User: The target is a four helix bundle protein from Bacteroidota.

Target sequence: MTQVEFNEQFRKRTKKLSLEVIQWYAALKSKPDEVRIMGKQLIRSVTSTAANFRAACRARSQAERFAKL

Starting nanobody, numbered sequentially along the chain: EVQLVESGGGLVQPGGSLRLSCAASGVTGSVNIMGWFRQAPGKGREFVATHFGVGFFDRTNYADSVKGRFTISRDNAGNSVYLQMNSLRAEDTAVYYCLFLSSPSLSSPEAYIYWGQGTQVTVSS

Predicted starting complex, target first:
């Protein structure tokens, strides 16, 4: 697998995960204040992941993958 | 049944550091979000930091007021979460609560919230 193929595949999985999180949050039967706060933080984090993924992908060229998370 | 036990609070001078710990037991499901909230006297609960493990992502987020000073981390087993608090200020004085949000999966329309009992942090000269 090339670096370009890896980056594209991971980008697609990140987008899919973001959509699943948004759909999960929307479908929750009950959203008390704490759920709303934590859910919005989760949504913010997964939707910003594409930009962070590009930076982390450049930093992850060998063995530093988990040191950046 | 999920149980959360906080520790590490105390009295510290401005500019000092504290490390809070939260030990969780009974953790299940594939949506696991742990975090810290705080409540100062006479105020509502305020979000501080979150660590979430959802699918293949393991990410953190912080309130703007604590970015660069606080670091949330989680042990390899995922049963404990920590809050390293550096450069503490008087306005950080509060009861700090560990919180756990769990769901069986992203396809489950359920979320369960568990709170710890709180640990007092006092920043005073």
């Amino acid at each position: 697998m090339t670096q370009v193929e890896f980056n594209e595949q991971f980008r697609k999985r990140t987008k899919k995960l973001s959509l699943e999180v948004i759909q999960w949050y929307a479908a929750l039967k009950s959203k008390p204040d704490e759920v709303r706060i934590m859910g919005k933080q989760l949504i913010r984090s997964v939707t910003s992941t594409a930009a962070n993924f590009r930076a982390a992908c450049r930093a992850r060229s060998q063995a530093e993958r988990f040191a950046k998370l | 049944e999920v149980q959360l036990v906080e520790s590490g609070g105390g009295l510290v001078q401005p500019g000092g550091s504290l490390r809070l710990s939260c030990a969780a037991s009974g953790v299940t499901g594939s949506v696991n979000i742990m975090g810290w909230f705080r409540q100062a006297p006479g105020k509502g609960r305020e979000f501080v930091a979150t660590h979430f493990g959802v699918g293949f992502f393991d990410r953190t987020n912080y309130a703007d007021s604590v970015k660069g000073r606080f670091t949330i981390s989680r042990d390899n087993a995922g049963n404990s979460v920590y809050l390293q608090m550096n450069s503490l200020r008087a306005e950080d004085t509060a009861v700090y609560y560990c919180l756990f949000l769990s769901s069986p999966s992203l396809s489950s329309p359920e979320a369960y919230i568990y709170w710890g009992q709180g640990t007092q942090v006092t920043v005073s000269s």

Reply: All structures and binding effects discussed here are computed predictions, not measurements.

User: The first trial changes the binder's G to Y at position 55 and S to R at position 108. Should this variant bind worse than the starting design?

Reply: No, it is predicted to bind far better and becomes the parent sequence. In CDR2, G55 has no steady contact, while Y55 brushes the target's L17 and E20, and neighboring F56 gains target V21 and L42. In CDR3, position 108 keeps its backbone hydrogen bond to target W24. The tyrosine may help seat CDR2, but this trial cannot separate the mutations.

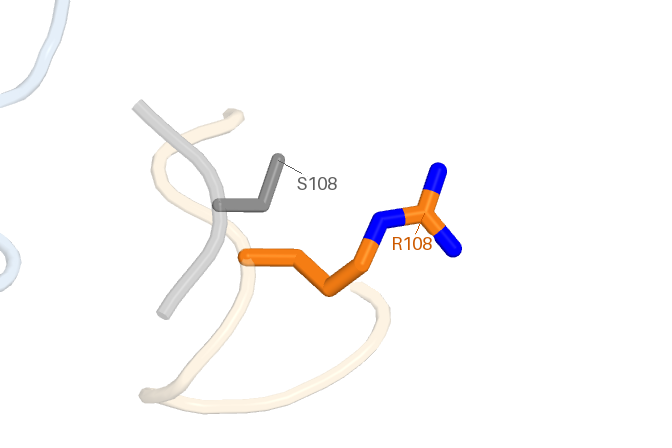
S to R at position 108, with no target residue near enough to draw; close-ups show old side chains gray, new ones orange and target residues blue. Only one of the repeated predictions is pictured each time, with dashes for its possible hydrogen bonds; the discussion ignores those that don't recur across predictions.

User: Do V to L at position 54 and L to M at position 106 make a better binder?

Reply: No, predicted binding is about the same, so neither is kept. Position 54 has no steady contact before or after. M106 meets the target's E20, V21 and W24 just as leucine does, consistent with their similar size and nonpolar character.

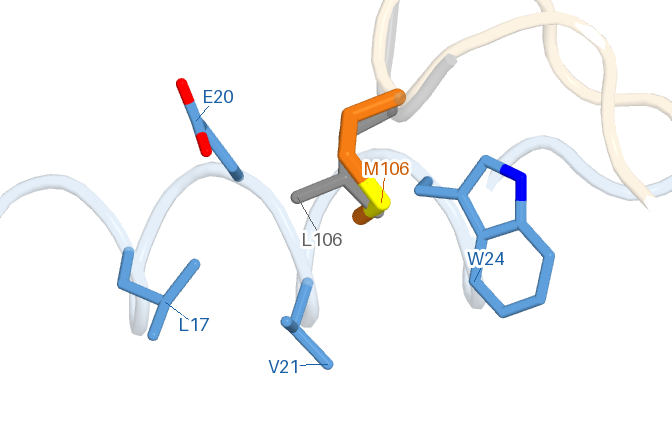
L to M at position 106, beside target L17, E20, V21 and W24.

User: In the model, does V to L at position 54 with F to L at position 57 tighten or loosen the complex?

Reply: It tightens the modelled complex, and both mutations enter the parent sequence. L54 now rests against the target's R65, F66 and L69. Position 57 keeps target F10 and a backbone hydrogen bond to target R58, trading R13 and A59 for A55 and F66. Since L54 makes no steady contact in the previous trial, its fit seems to depend on its surroundings.

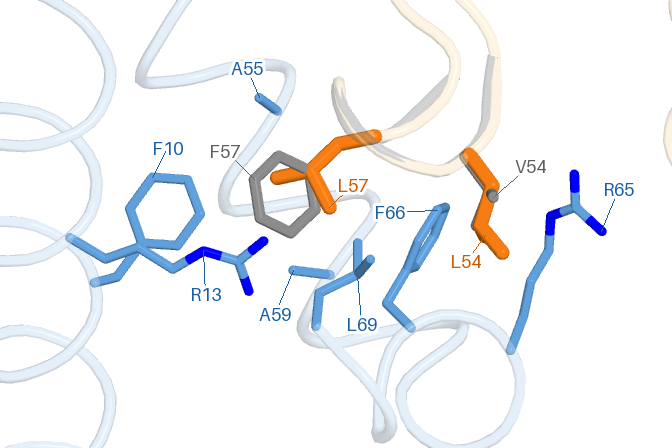
V to L at position 54 and F to L at position 57, near target F10, A55, R65, F66 and L69.

User: We are deciding what to keep, so should L to N at position 57 with D to T at position 58 bind worse than the parent sequence?

Reply: Yes, far worse in the prediction, and the binder shifts. N57 gives up target F10, A55, F66 and the backbone bond, touching T49 instead. T58 loses the aspartate's salt bridge to target R65 and its contact with F66. Losing either the nonpolar packing or the charge pair could unseat the loop.

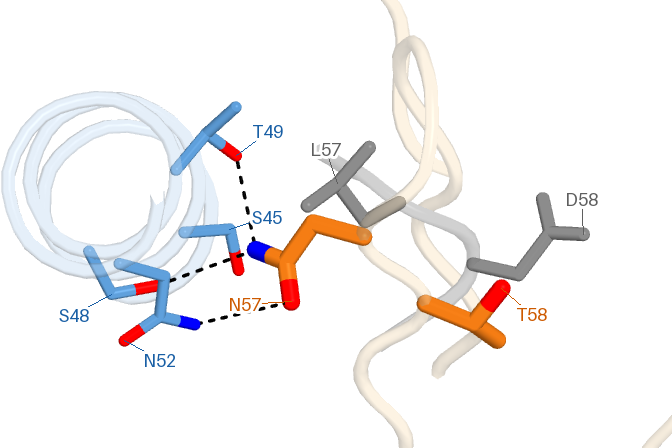
L to N at position 57 and D to T at position 58, with the old binder overlaid on the new pose near target S45, T49 and N52.

User: Do L to V at position 54 and Y to G at position 55 improve the binder?

Reply: No, it is predicted to be much worse. V54 touches the target's L42 in place of R65, F66 and L69, while G55 loses the tyrosine's light contacts. Binder L57 also leaves target F10, suggesting that bulk at these positions helps arrange the rest of CDR2.

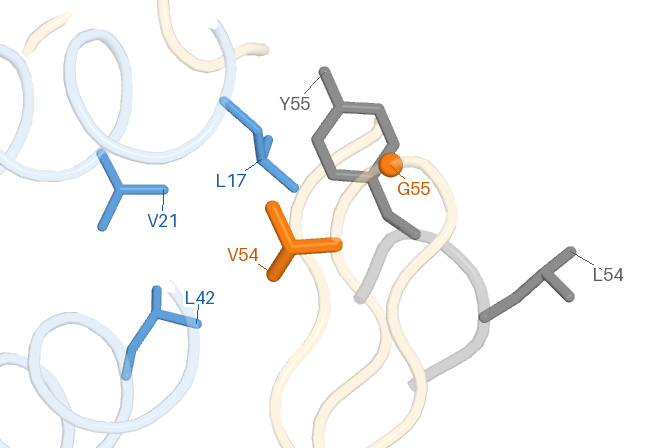
L to V at position 54 and Y to G at position 55, with the old binder overlaid on the new pose near target L17, V21 and L42.

User: Do L to I at position 106 and P to F at position 109 tighten or loosen the modelled complex?

Reply: They loosen it in the model. I106 keeps the target's E20 and W24 but loses V21. F109 keeps A27 and adds Q23, W24 and a backbone hydrogen bond with K29. These added contacts leave the decline unexplained, though proline's rigidity may help shape CDR3.

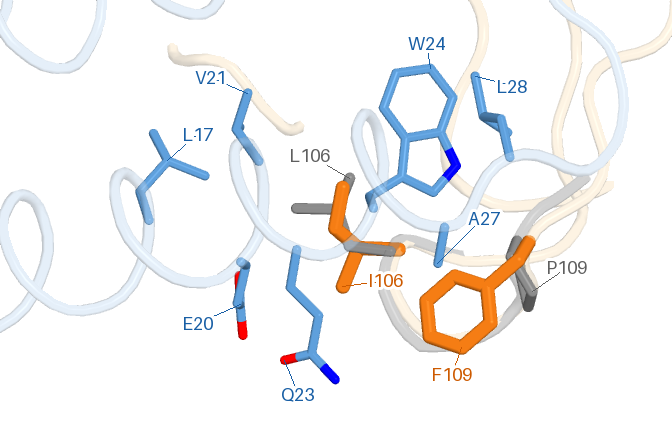
L to I at position 106 and P to F at position 109, beside target E20, V21, Q23, W24 and A27.

User: Should F to V at position 56 with L to I at position 57 bind worse than the parent sequence?

Reply: Yes, predicted binding is far weaker, and the pose moves. F56 covers the target's nonpolar L17, V21 and L42, whereas V56 meets F10 and makes a backbone bond to target R60. I57 leaves F10, A55 and F66 for L17 and T49. Valine may be too small to replace the ring, and both new residues branch near the backbone, which could distort the loop.

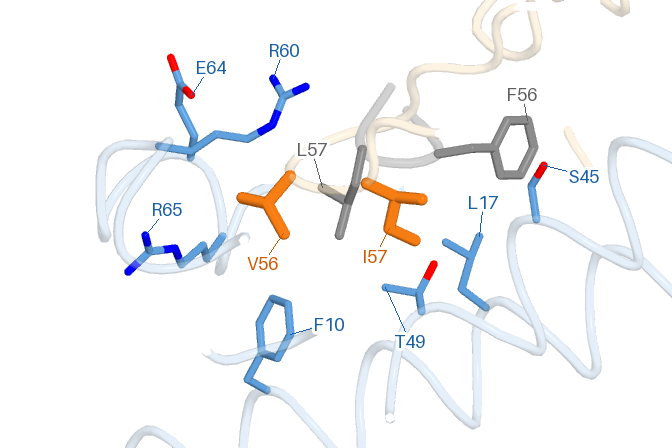
F to V at position 56 and L to I at position 57, with the old binder overlaid on the new pose near target F10, L17, T49 and R60.

User: Is the binder better with L to M at position 54 and P to Q at position 109?

Reply: No, it is expected to be worse. M54 has no steady contact where leucine meets the target's R65, F66 and L69, while Q109 touches A27 as proline does. The lost packing is the more visible explanation, but a more flexible CDR3 could contribute.

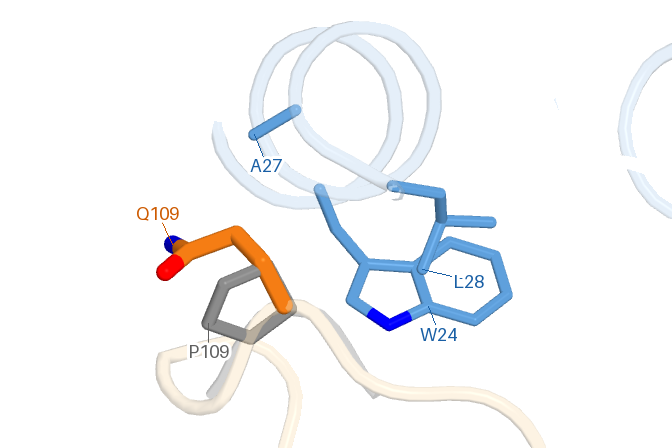
P to Q at position 109, beside target W24, A27 and L28.

User: In the model, do F to Q at position 52 and R to L at position 108 tighten or loosen the complex?

Reply: They loosen the modelled complex. F52 lies against the target's Q41 and L42. Q52 keeps L42 and hydrogen bonds to S45 and the Q41 backbone, but binder R59 loses a bond to S45. L108 retains the backbone bond to target W24. The new polar contacts may not repay the loss of the ring.

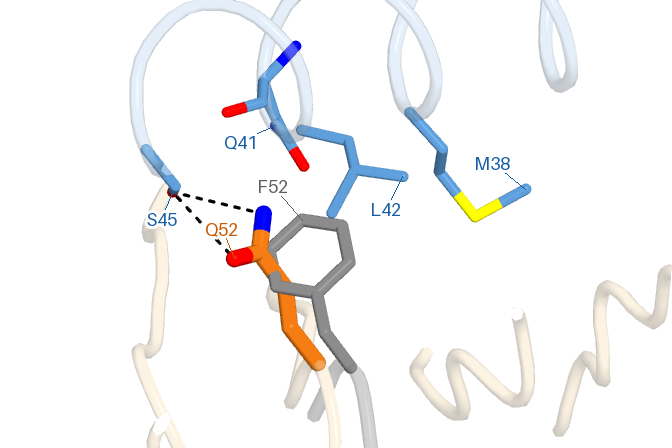
F to Q at position 52, beside target M38, Q41, L42 and S45.

User: Should we expect weaker binding than the parent sequence from Y to D at position 55 with L to N at position 101?

Reply: Yes, far weaker, and no reliable binding arrangement is predicted. In the parent sequence, L101 nestles among the target's W24, V35 and M38, and Y55 grazes a surface that includes E20. Asparagine probably suits that nonpolar patch poorly, and aspartate could be repelled by E20.

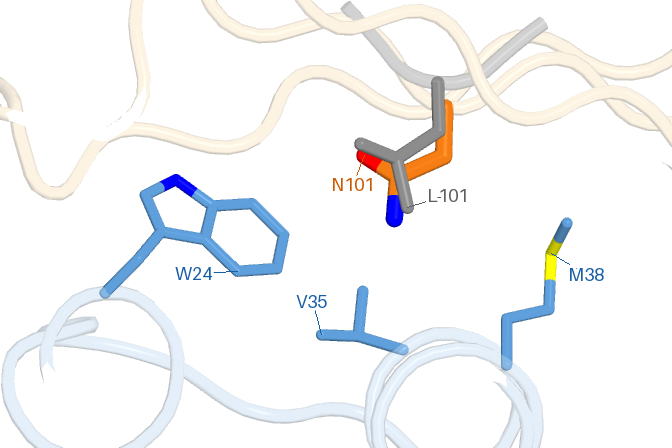
L to N at position 101, near target W24, V35 and M38.

User: Do D to S at position 58 and R to H at position 59 make a better binder?

Reply: No, a far worse one in the prediction. S58 loses the salt bridge to target R65. Binder R59 hydrogen bonds to target S45 and N52 and leans on V46, whereas the shorter H59 only touches S45. Two likely polar anchors disappear together, so their separate costs are unknown.

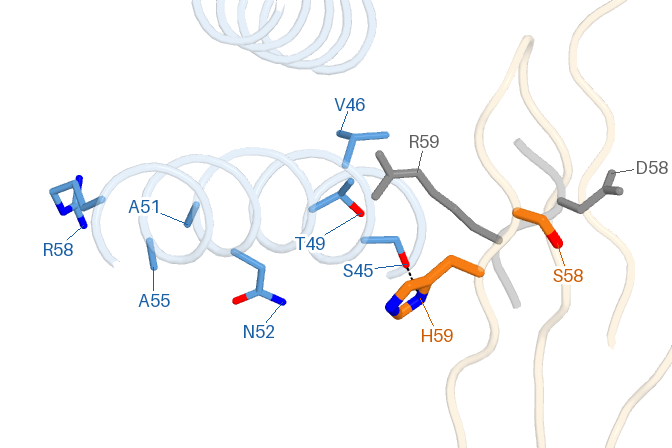
D to S at position 58 and R to H at position 59, near target S45, V46, N52 and R58.

User: Do F to V at position 56 and L to Y at position 99 tighten or loosen the computed complex?

Reply: They loosen it greatly, and the model cannot place the binder with confidence. Valine again removes the ring covering target L17, V21 and L42. L99 sits against target E34 and M38, where tyrosine may be too bulky, though no new contacts are available to check this.

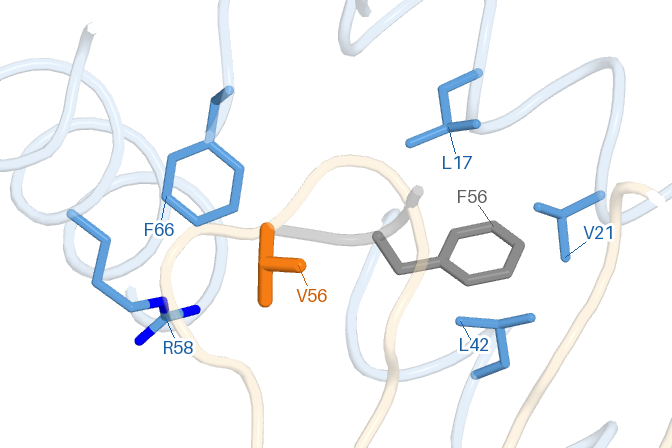
F to V at position 56, with the variant overlaid on the parent sequence's pose near target L17, V21 and L42.

User: Should L to P at position 57 with L to R at position 101 bind worse than the parent sequence?

Reply: Yes, the prediction is far worse, with no dependable pose. L57 offers nonpolar packing and a backbone bond to target R58, and proline constrains the backbone and lacks its amide hydrogen. R101 would bring charge to the target's W24, V35 and M38. Either could be disruptive.

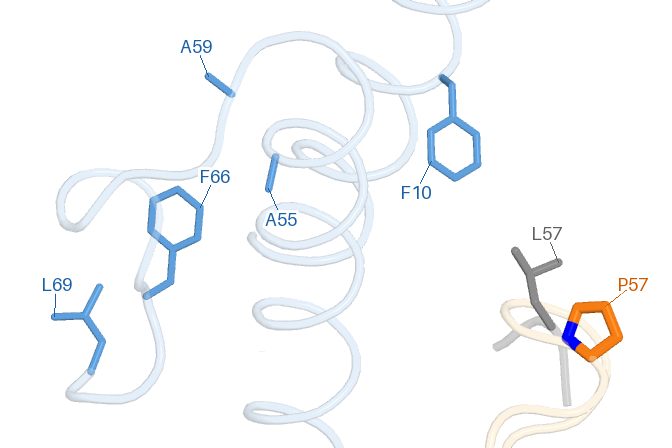
L to P at position 57, near target F10, A55, A59, F66 and L69.

User: Do L to F at position 57 and S to H at position 105 make a better binder?

Reply: Yes, they do in the prediction, and both join the parent sequence. F57 keeps target F10, F66 and the backbone bond to R58, exchanging A55 for A59 and L69. Position 105 only skims target W24 either way. The ring plausibly fills this nonpolar site better, now with L54 alongside, although a contribution from H105 cannot be excluded.

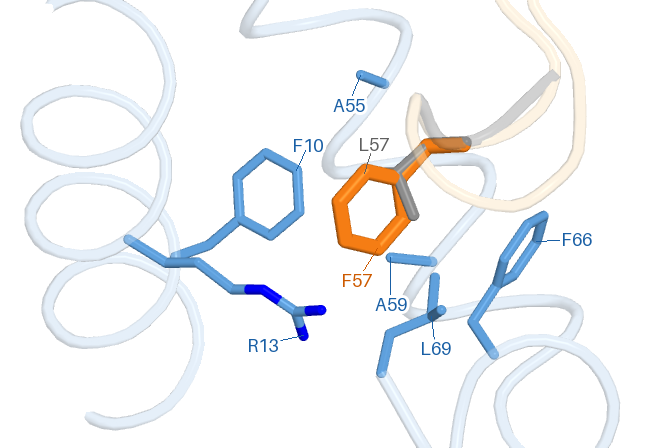
L to F at position 57, among target F10, A55, A59, F66 and L69.

User: In the model, do L to M at position 106 and R to S at position 108 tighten or loosen the complex?

Reply: Neither; the modelled binding is about unchanged, and the parent sequence stays. M106 keeps target E20 and W24 and adds V21, while S108 preserves the backbone bond to W24. Arginine seems dispensable here, which points to Y55 as the likelier source of the first trial's gain.

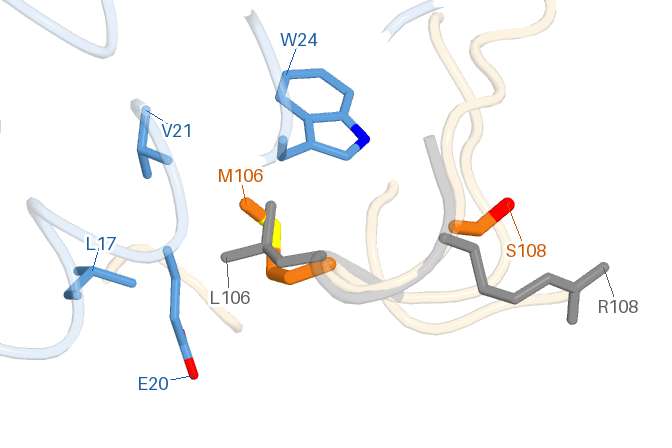
L to M at position 106 and R to S at position 108, near target L17, E20, V21 and W24.

User: Should L to F at position 106 with I to T at position 113 bind worse than the parent sequence?

Reply: Yes, much worse by prediction. F106 keeps the target's E20 but loses W24, as does binder S103. T113 trades nonpolar contact with target V35 for a hydrogen bond and contact with E34. Together they appear to weaken CDR3's hold around W24 and V35.

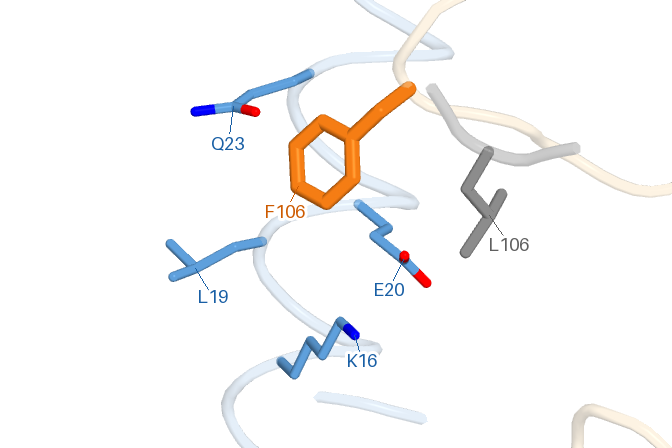
L to F at position 106, with the old binder overlaid on the new pose near target K16, L19, E20 and Q23.

User: Do L to V at position 54 and R to S at position 108 improve the binder?

Reply: No, it is predicted to be far worse. S108 keeps its backbone bond, but V54 loses the target's R65 and F66. Binder F57 also loses F66 and L69, and binder D58 its salt bridge. Since S108 is tolerated alongside M106, the shorter valine is the likely cause.

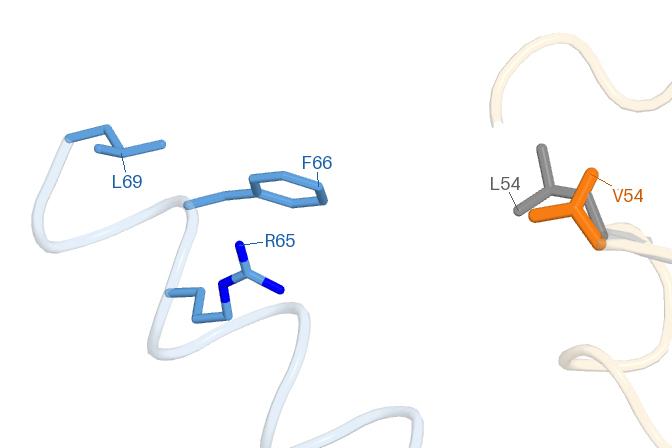
L to V at position 54, near target R65, F66 and L69.

User: Do I to Q at position 33 and P to I at position 109 tighten or loosen the modelled complex?

Reply: They loosen it considerably in the model. In CDR1, I33 rests on the target's M38, while polar Q33 only brushes W24, M38 and L42. I109 keeps target A27 and adds contact and a backbone bond with K29. Lost nonpolar packing, lost proline rigidity or both may outweigh those additions.

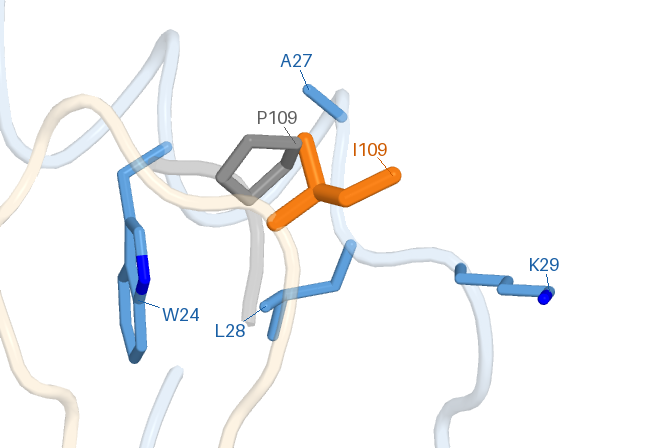
P to I at position 109, beside target W24, A27, L28 and K29.

User: Should D to Q at position 58 with I to M at position 113 bind worse than the parent sequence?

Reply: Yes, far worse in the prediction, with a shifted pose. Neutral Q58 loses the salt bridge to target R65, and binder L54 leaves R65 and F66. M113 keeps target V35 and adds W24. The missing charge is the likelier cause, though the methionine is not tested alone.

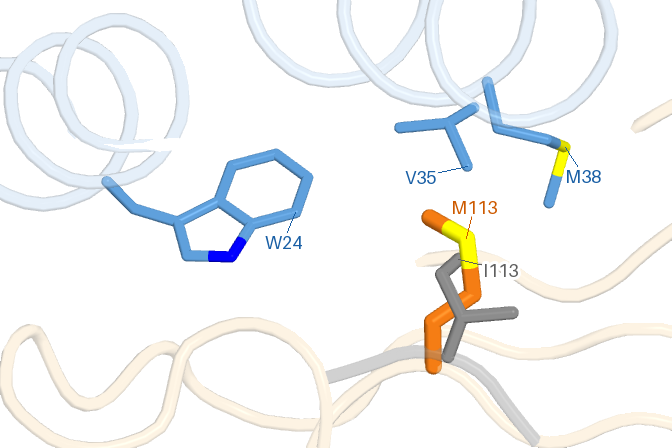
I to M at position 113, with the old binder overlaid on the new pose near target W24, V35 and M38.

User: Which design is best overall, and what does this target want?

Reply: The best comes from the trial pairing F57 with H105. It differs from the start at L54, Y55, H105 and R108, has a confidently modelled interface and is predicted to bind far better.

Its sequence is: EVQLVESGGGLVQPGGSLRLSCAASGVTGSVNIMGWFRQAPGKGREFVATHFGLYFFDRTNYADSVKGRFTISRDNAGNSVYLQMNSLRAEDTAVYYCLFLSSPHLSRPEAYIYWGQGTQVTVSS

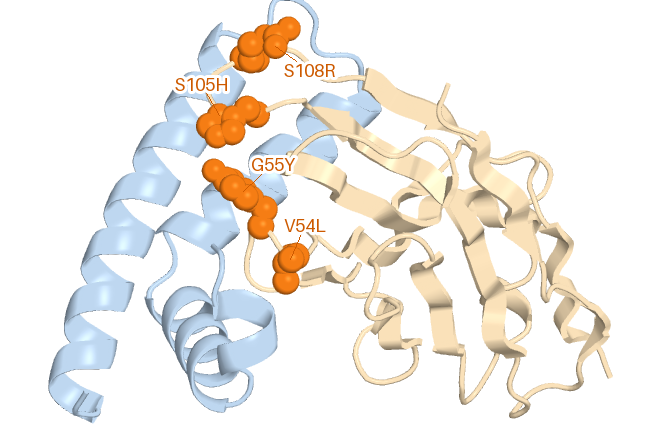
The final complex, with the target pale blue, the binder pale orange and side chains that differ from the start as orange spheres.

Because the mutations come in pairs, preferences at single positions are inferences. In CDR2, the predictions favor large nonpolar side chains: F52 against the target's Q41 and L42, L54 against R65 and F66, F56 across L17, V21 and L42, and F57 between F10 and F66. Y55 seems to support them, while binder D58 and R59 supply a salt bridge to target R65 and hydrogen bonds to S45 and N52.

Around the target's W24, V35 and M38, they favor aliphatic residues at binder positions 33, 99, 101 and 113, leucine or methionine at 106, and proline at 109. Position 108 binds through its backbone and appears tolerant. The predictions argue against shrinking 54 to 56, neutralizing 58, adding rings at 99 or 106, and trading nonpolar packing for polar side chains, even when new hydrogen bonds form.